User: My target is an acetyltransferase family protein from Pediococcus claussenii: MEKQTILAEKQIIKTKRLLLRPVRLDDAKDMYEYTSNPDVVRYTTMTTATSVKQTYDGIAEFFIANPVGKWGIESLAEERLIGTIDLRLDSNNNAAEIGYALNEKFWGNGFMPEAASVVLKLGFEELKLHRIYAVHDIDNPNSGRVMKKIGMQKEGVLREAAYIKNRYINHCVHSILSTEYFGKNV

The starting nanobody is: QVQLQESGGGLVQAGGSLRLSCAASGRIYSGFIIGWFRQAPGKEREFVAAIRWGDGSTNYADSVKGRFTISRDNAKNTVYLQMNSLKPEDTAVYYCAALDGFSGHVRYRYWGQGTQVTVSS

Predicted complex (target, then binder):
């Protein structure tokens, strides 16, 4: 079965505290809450949102128009969207890049490691990926901690690898191999 | 998926002009940022200019401000880089790249194959 088909079938993933599901238009206010927060978007390519309408249009154009491999993170307790996570296939290398954003109000509670762990499970167990990786701004204090908690290893730093928001950014790369996910036997 | 194809490179004398094109196939969202990068032999790849697809807002490297203009044509799904007052130090392979602007990622996902620009003195 093609990896794209498997991703399309796995639009709903439930964890202990979270529901990973397609982003909907009625998520706009919840998404705006964190995309309008400079502390959340500072270390990403996201532009700080300036209106709920801008966010609403973005949901239609980015999330709904091409939903495969993209999940909204809904808190089961709060019954609302608190972030997003996605898995970008790198099919030529049997690999994928994981990316995410989380509302600052929910940082420090293990929510992103919880969400990322089930995405890794999907990637290794169902997509049969060899490698999953993440690239972050080295100045982002939270990214390395999340990656370590889900079992990724730091590979290195790509110095001044991108120019974003009027500055050069050092990319920190973390990855996990299928042999590491399944244990020490390979 | 988005595929990018550059064209318009070539040889030009210093002080001359060229226009590069980046044709996109696939869906380009209003939040996408499409940019130009360049890499001279033996040098690191560097940012040149970028445009946000939806509102047309632009950003330029200091080294090209006032000489280069980035623009878009929504009907042709194409981004242009008008390069005026070219200097020998503008000699490089020019790459088009795109990012979605809505995810937590930090790197440009889609890249073209590049087009050579050579500025002779």
């Amino acid at each position: 079965m093609e990896k794209q088909t498997i991703l399309a079938e796995k639009q709903i993933i439930k964890t202990k505290r979270l529901l990973l599901r397609p982003v909907r238009l009625d998520d706009a206010k919840d998404m705006y809450e964190y995309t309008s927060n400079p502390d959340v978007v500072r270390y990403t390519t996201m532009t700080t949102a300036t209106s709920v309408k801008q966010t609403y249009d973005g949901i239609a154009e980015f999330f709904i128009a091409n939903p495969v491999g993209k999940w909204g993170i809904e808190s089961l307790a709060e019954e609302r969207l608190i972030g997003t996570i996605d898995l970008r296939l790198d099919s030529n290398n049997n690999a994928a890049e994981i990316g995410y954003a989380l509302n600052e109000k929910f940082w420090g509670n293990g929510f992103m490691p919880e969400a990322a762990s089930v995405v890794l499970k999907l990637g290794f167990e169902e997509l049969k990926l060899h490698r999953i990786y993440a690239v972050h701004d080295i100045d982002n204090p939270n990214s390395g901690r999340v990656m370590k908690k889900i079992g990724m290893q730091k590979e290195g730093v790509l110095r001044e690898a991108a120019y974003i928001k009027n500055r050069y950014i050092n990319h920190c790369v973390h990855s996990i191999l299928s042999t590491e996910y399944f244990g020490k036997n390979v | 998926q988005v595929q990018l194809q550059e064209s318009g490179g070539g040889l030009v004398q210093a002080g001359g002009s060229l226009r590069l094109s980046c044709a996109a196939s696939g869906r380009i969202y209003s939040g996408f940022i499409i940019g130009w990068f360049r890499q001279a032999p033996g040098k690191e790849r560097e940012f040149v200019a970028a445009i946000r697809w939806g509102d047309g807002s632009t950003n330029y490297a200091d080294s090209v401000k006032g000489r280069f203009t980035i623009s878009r044509d929504n009907a042709k799904n194409t981004v242009y880089l008008q390069m005026n007052s070219l200097k020998p130090e503008d000699t490089a392979v020019y790459y088009c790249a795109a990012l979605d602007g809505f995810s937590g990622h930090v790197r440009y996902r889609y890249w073209g194959q590049g087009t050579q620009v050579t500025v002779s003195s």

How does it sit?

Advisor: Mostly through its CDR3 loop. Numbering each chain sequentially, binder Phe102 rests on a target helix, while binder His105 and Val106 reach the target's strands. All structures and outcomes here come from computation, not measurement.

User: Binder Gly101 grazes target Thr45, Met46 and Thr47, and binder Phe102 touches target Gly58 and Phe62. Would you expect serine in place of Gly101 and tryptophan in place of Phe102 to help engagement?

Advisor: Yes, they are predicted to help, and this variant becomes the template for further mutations. The serine meets target Thr45, and the tryptophan adds target Thr55. Its larger ring may cover the helix better, though either mutation could be responsible.

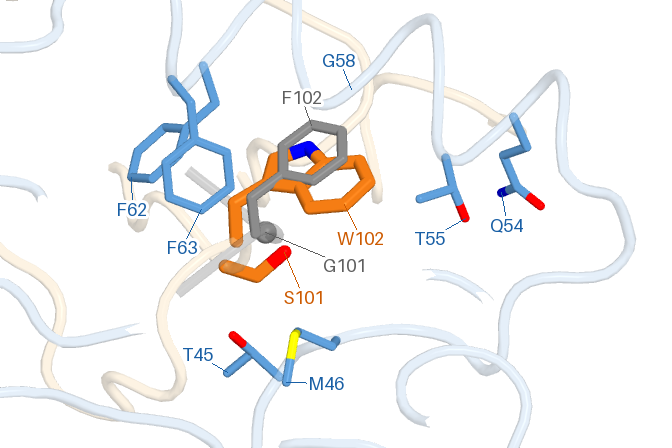
Tryptophan in place of Phe102 and serine in place of Gly101 near target Thr45 and Phe62, with old side chains gray, new ones orange and target residues blue. Only one of the repeated predictions is pictured each time, with dashes for its possible hydrogen bonds; only those that persist from model to model count as bonds in the text.

User: Binder Gly104 skims target Thr44 and Tyr100. Would leucine in its place be an upgrade?

Advisor: No, the prediction is more of a wash, so the template stays. Leucine reaches target Gly99, Tyr100 and Ala101, but contacts lost elsewhere may offset that.

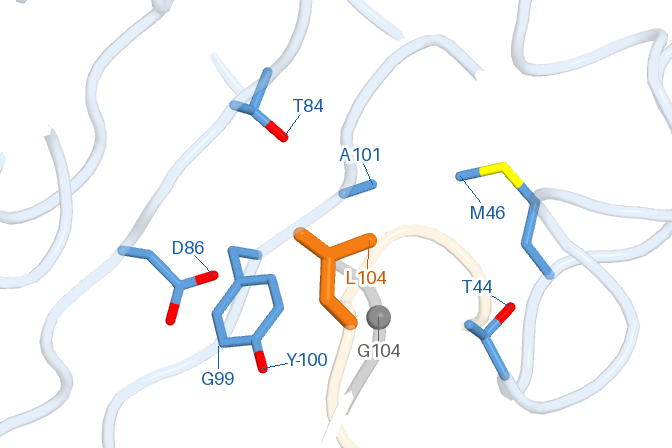
Leucine in place of Gly104, near target Gly99, Tyr100 and Ala101.

User: Binder Asp100 touches target Phe62, and binder Val106 touches target Val135, His136 and His171. What are glutamate in place of Asp100 and leucine in place of Val106 likely to do?

Advisor: They are expected to enhance binding, and both join the template. Glutamate stays against target Phe62, while leucine trades target Val135 for Thr44 and Asp137. Longer reach with similar chemistry may help at either position.

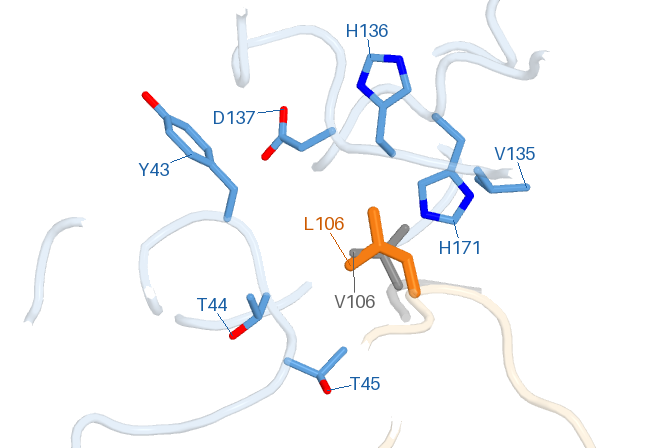
Leucine in place of Val106, near target Thr44, His136 and Asp137.

User: Binder Trp102 now spans target residues including Met31, Met46 and Phe62, and binder His105 hydrogen-bonds to target Asp86 and Glu97. Is complex formation favoured or disfavoured by phenylalanine in place of Trp102 with alanine in place of His105?

Advisor: Strongly disfavoured, in the prediction. Phenylalanine touches only target Gly58 and Phe62, and alanine loses both acidic partners. Two anchors probably weaken together.

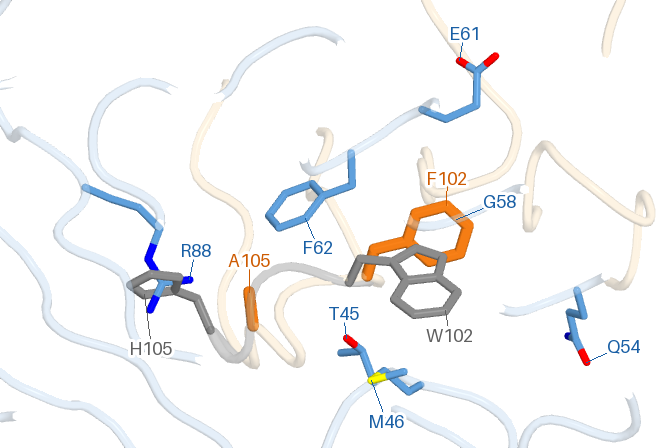
Phenylalanine in place of Trp102 and alanine in place of His105, near target Phe62 and Arg88.

User: Binder Arg27 forms a salt bridge with target Glu61. Would you expect histidine in its place to help?

Advisor: No, predicted engagement seems unaffected, and the template keeps arginine. Histidine hydrogen-bonds to the same glutamate, which may be an adequate substitute.

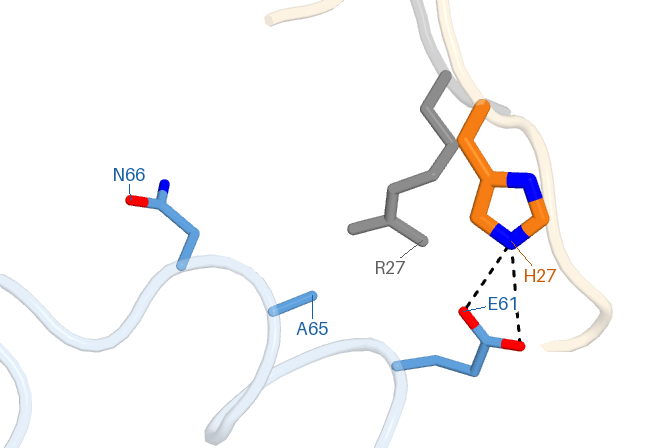
Histidine in place of Arg27, near target Glu61.

User: Suppose someone swaps in glutamate in place of His105, which lies against target Asp86, Arg88 and Glu97. Is that an upgrade?

Advisor: No, a predicted downgrade. Glutamate gains a salt bridge to target Arg88 but loses histidine's hydrogen bonds. Repulsion from nearby target Glu97 probably adds to the cost.

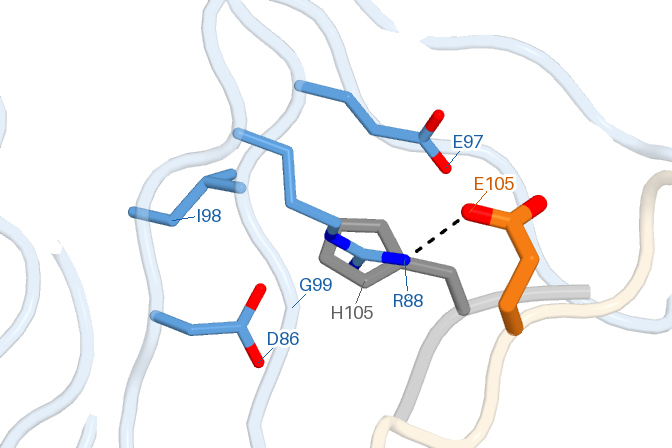
Glutamate in place of His105, near target Asp86, Arg88 and Glu97.

User: Binder His105 bonds to those acids, and binder Leu106 touches target Thr44, His136, Asp137 and His171. What is valine in place of each likely to do?

Advisor: Diminish binding, according to the model. Binder Val105 makes only a backbone hydrogen bond to target Thr45, and binder Val106 returns to its starting contacts. The lost polar bonds may matter, as may the shorter reach.

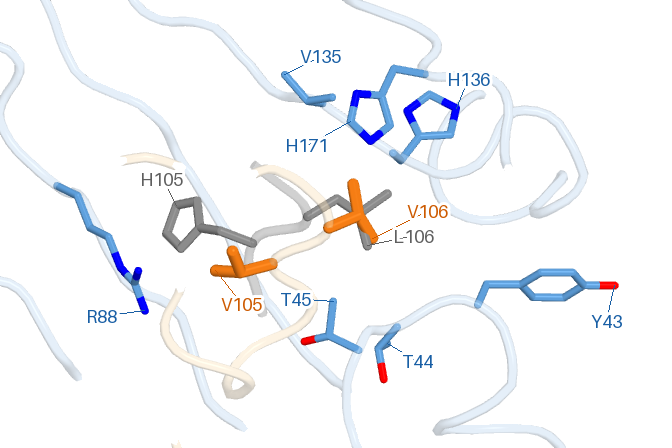
Valine in place of both His105 and Leu106, near target Arg88, Val135 and His171.

User: Binder Glu100 leans on target Phe62, and binder Ser101 on target Thr45 and Met46. Is the complex favoured or disfavoured by phenylalanine in place of Glu100 with leucine in place of Ser101?

Advisor: It is predicted to be heavily disfavoured. No reliable arrangement emerges, so crowding against the target loop is only a guess.

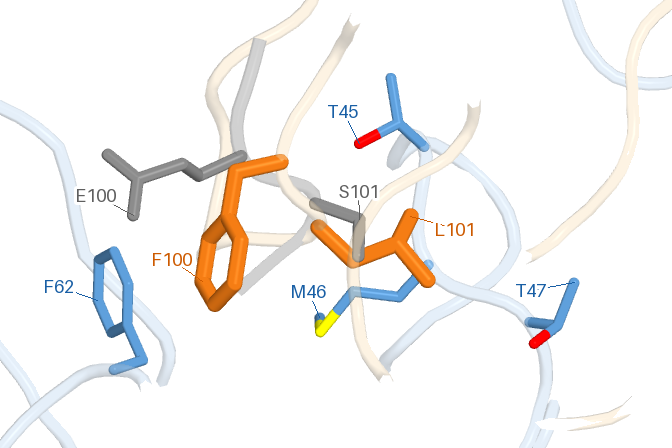
Phenylalanine in place of Glu100 and leucine in place of Ser101, with target Thr45, Met46 and Phe62.

User: Binder Trp102 covers the patch around target Phe62, and binder Arg109 sits against the like-charged target Arg88. Should threonine in place of Trp102 and lysine in place of Arg109 help?

Advisor: No, they are expected to hinder engagement greatly, and the binder's placement becomes uncertain. Since lysine keeps the charge, losing the large ring is the likelier cause, though it isn't isolated.

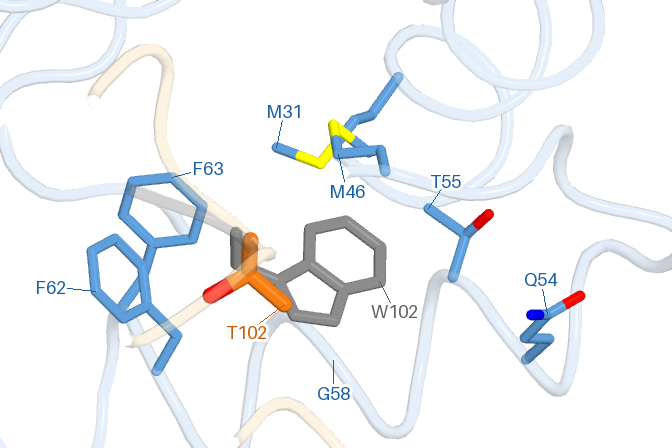
Threonine in place of Trp102, with target Met31, Met46 and Phe62.

User: Binder Ser101 and Trp102 both touch target Met46. Would restoring glycine in place of Ser101 and phenylalanine in place of Trp102 be an upgrade?

Advisor: No, a large computed downgrade. Glycine keeps the backbone bond to target Thr45 but loses serine's packing. Phenylalanine meets target Met31, Gly58, Phe62 and Phe63, and neither residue reaches target Met46. The template's pair seems to bridge loop and helices better.

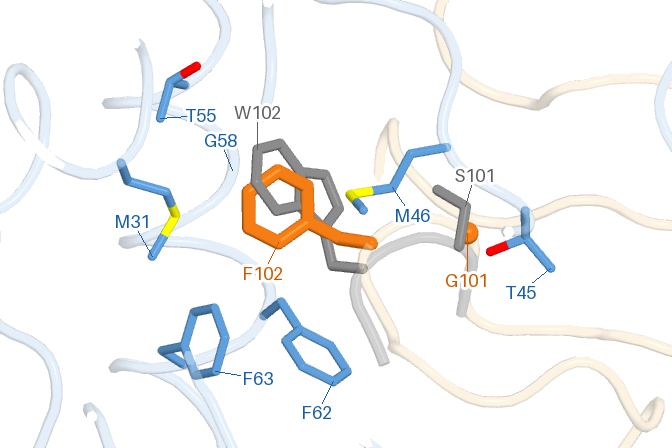
Glycine in place of Ser101 and phenylalanine in place of Trp102, near target Met46 and Phe62.

User: Binder Ser101 adjoins target Thr45, and binder His105 bonds to target Asp86 and Glu97. What are methionine in place of Ser101 and leucine in place of His105 likely to do?

Advisor: Sharply diminish predicted binding, leaving no trustworthy structure. Leucine cannot replace histidine's side-chain hydrogen bonds, and methionine may be too bulky.

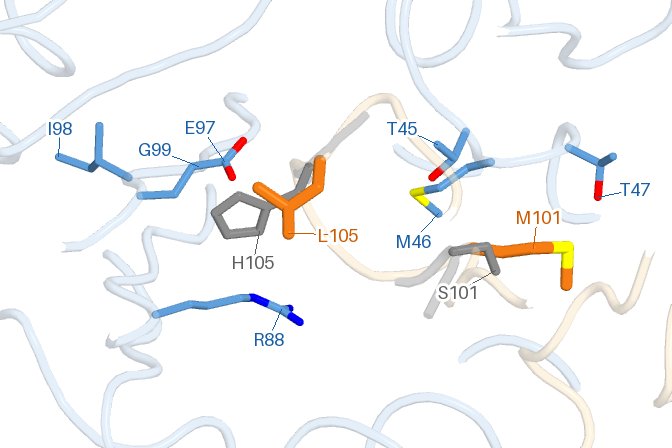
Methionine in place of Ser101 and leucine in place of His105, with target Thr45 and Glu97.

User: Binder Ile33, in CDR1, only brushes target Thr45. Does histidine in its place favour or disfavour the complex?

Advisor: It strongly disfavours the modelled complex. Histidine makes equally little contact, so its own contacts don't explain this. Binder Arg52 loses contacts with target Thr45 and Thr47, suggesting an indirect effect.

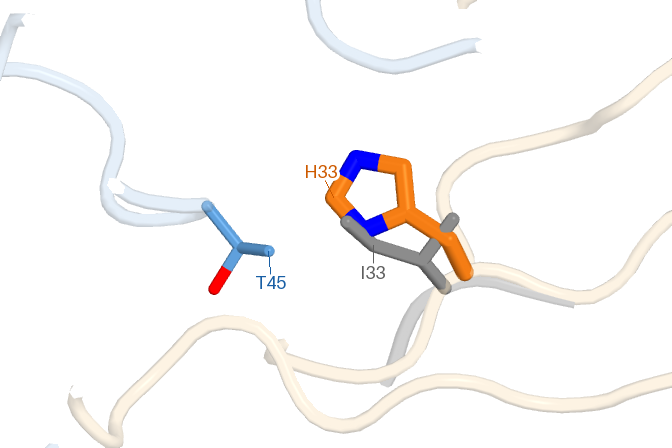
Histidine in place of Ile33, near target Thr45.

User: Binder Arg52 hydrogen-bonds to the backbone of target Thr45 and lies against target Thr47. Would you expect threonine in its place to help?

Advisor: No, it is predicted to hinder engagement. Threonine makes no lasting target contact, probably because it is too short to reach from CDR2.

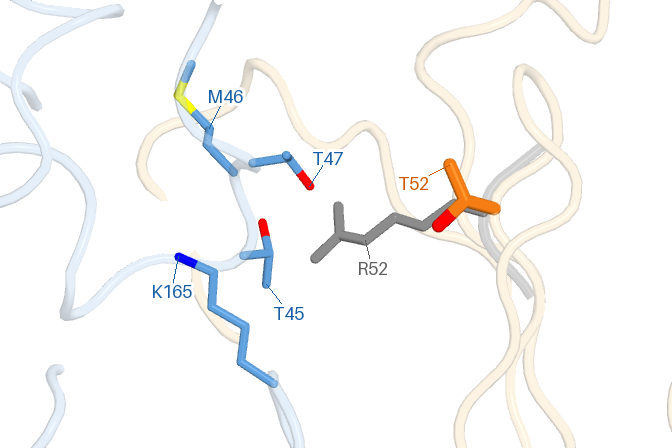
Threonine in place of Arg52, with target Thr45 and Thr47.

User: Binder His105 and Leu106 lie against target strands at Glu97 and His136. Suppose we put tryptophan in place of His105 and tyrosine in place of Leu106. An upgrade?

Advisor: No, a steep predicted downgrade, with no dependable docking. Two larger rings may overfill the space.

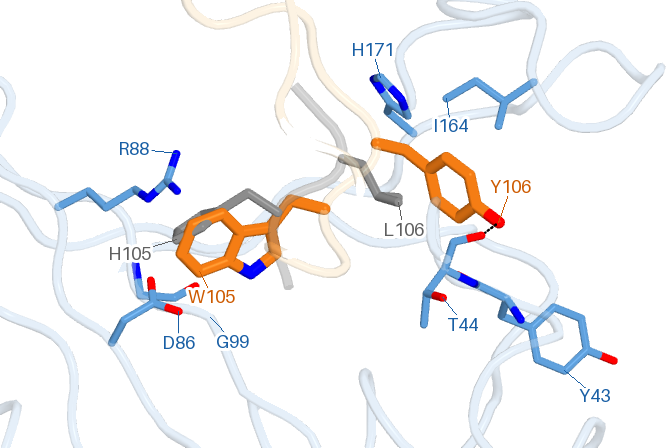
Tryptophan in place of His105 and tyrosine in place of Leu106, with target Asp86 and His171.

User: Binder Gly104 hardly contacts target Gly99 and Tyr100. What is leucine in its place likely to do on the current template?

Advisor: Enhance predicted binding, and this variant becomes the template. Leucine again meets target Gly99, Tyr100 and Ala101, and binder Phe37 now gains target Tyr163. The same mutation makes little difference without binder Glu100 and Leu106, so one or both may position the loop to benefit.

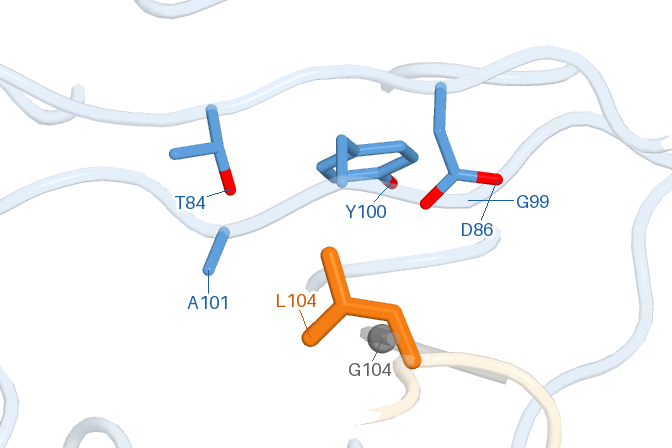
Leucine in place of Gly104, near target Asp86, Tyr100 and Ala101.

User: Binder Ser103 hydrogen-bonds to target Arg88 and, through its backbone, target Thr45, while touching target Phe62. Is the complex favoured or disfavoured by isoleucine in its place?

Advisor: Strongly disfavoured, by prediction. Isoleucine lies instead against target Tyr34, Thr44, Met46 and Ala101, without either bond. The branched, nonpolar side chain probably shifts the loop, so added packing need not mean a better fit.

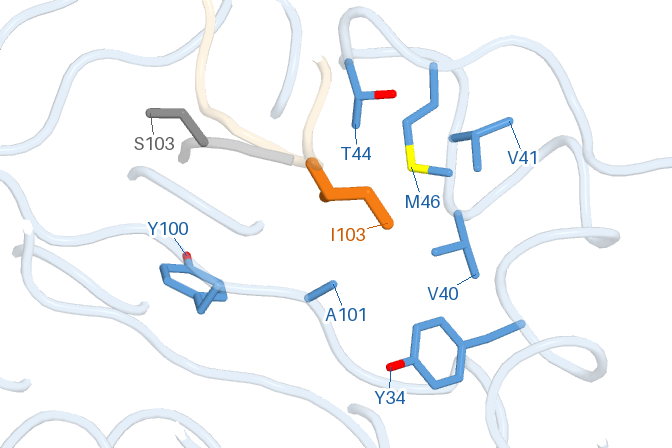
Isoleucine in place of Ser103, with the old binder overlaid on the new pose, near target Tyr34 and Met46.

User: Binder Trp102 reaches target Met31, Thr35 and Thr55, and binder Leu106 reaches target Thr44, Asp137 and Ile169. Would you expect phenylalanine in place of Trp102 and valine in place of Leu106 to help?

Advisor: No, computed engagement falls greatly. All those contacts disappear, though phenylalanine stays on target Phe62 and valine on target His171. The smaller pair probably underfills the sites.

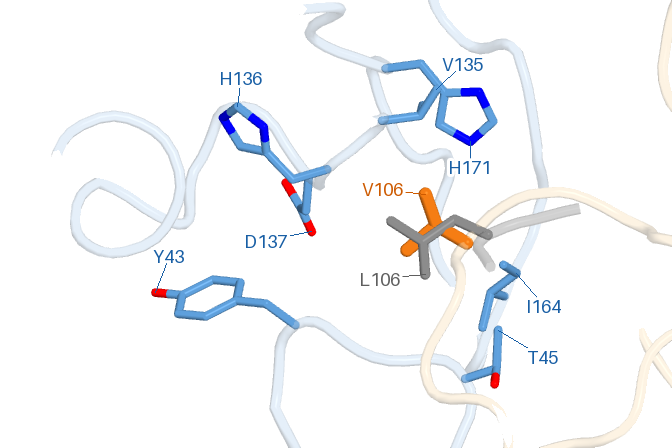
Phenylalanine aside, valine in place of Leu106 is shown near target Val135, Asp137 and His171.

User: Binder Leu106 also rests against target His136. Would asparagine in its place, alone, be an upgrade?

Advisor: No, a predicted downgrade. Asparagine hydrogen-bonds to the backbone of target Tyr43 and Thr45 but loses target His136, Asp137 and Ile169. Nonpolar packing seems worth more here than those bonds.

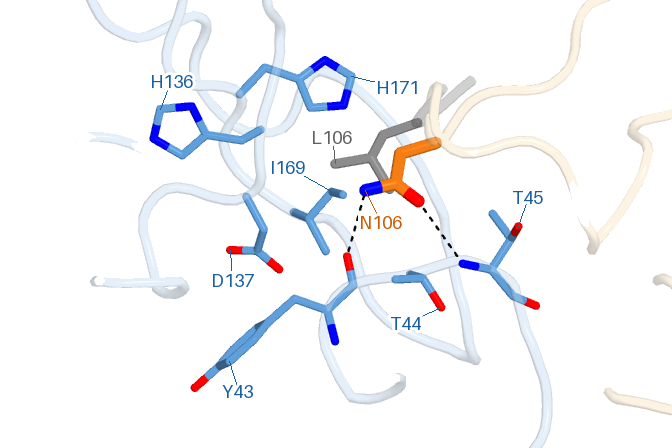
Asparagine in place of Leu106, near target Tyr43, Thr45 and His171.

User: Which design comes out best, and what does this target want?

Advisor: The best carries binder Glu100, Ser101, Trp102, Leu104 and Leu106: QVQLQESGGGLVQAGGSLRLSCAASGRIYSGFIIGWFRQAPGKEREFVAAIRWGDGSTNYADSVKGRFTISRDNAKNTVYLQMNSLKPEDTAVYYCAALESWSLHLRYRYWGQGTQVTVSS

It is predicted to bind far better than the start, with moderate confidence in its interface.

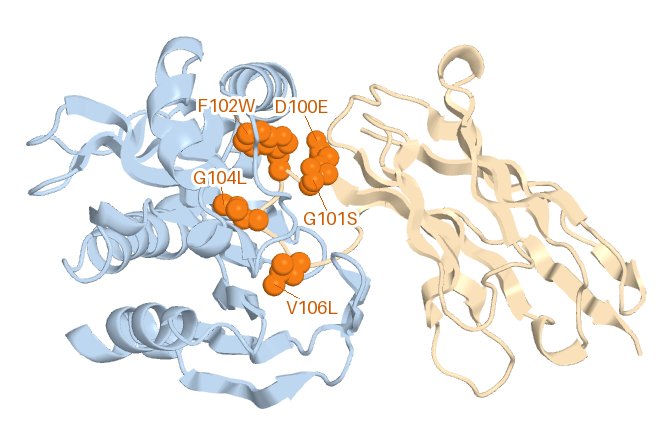
The final complex, with the target pale blue, the binder pale orange and the changed side chains as orange spheres.

The predictions favour a CDR3 that mixes bulky packing residues with well-placed polar ones. Binder position 102 appears to want tryptophan over target Met31, Met46 and Phe62, although it never changes alone. Histidine at binder 105 suits target Asp86 and Glu97. Leucine suits binder 106 and, once binder Glu100 and Leu106 are present, binder 104. Small serines at binder 101 and 103, with the long binder Arg52, hold the target loop from Thr45 to Thr47, and binder Ile33 is best kept despite its slight contact.

They argue against glutamate at binder 105, isoleucine at 103, asparagine at 106 and a short side chain at 52. Less certainly, because the evidence comes from paired mutations, they also disfavour shrinking binder 102, adding bulk at 101 and making 105 nonpolar.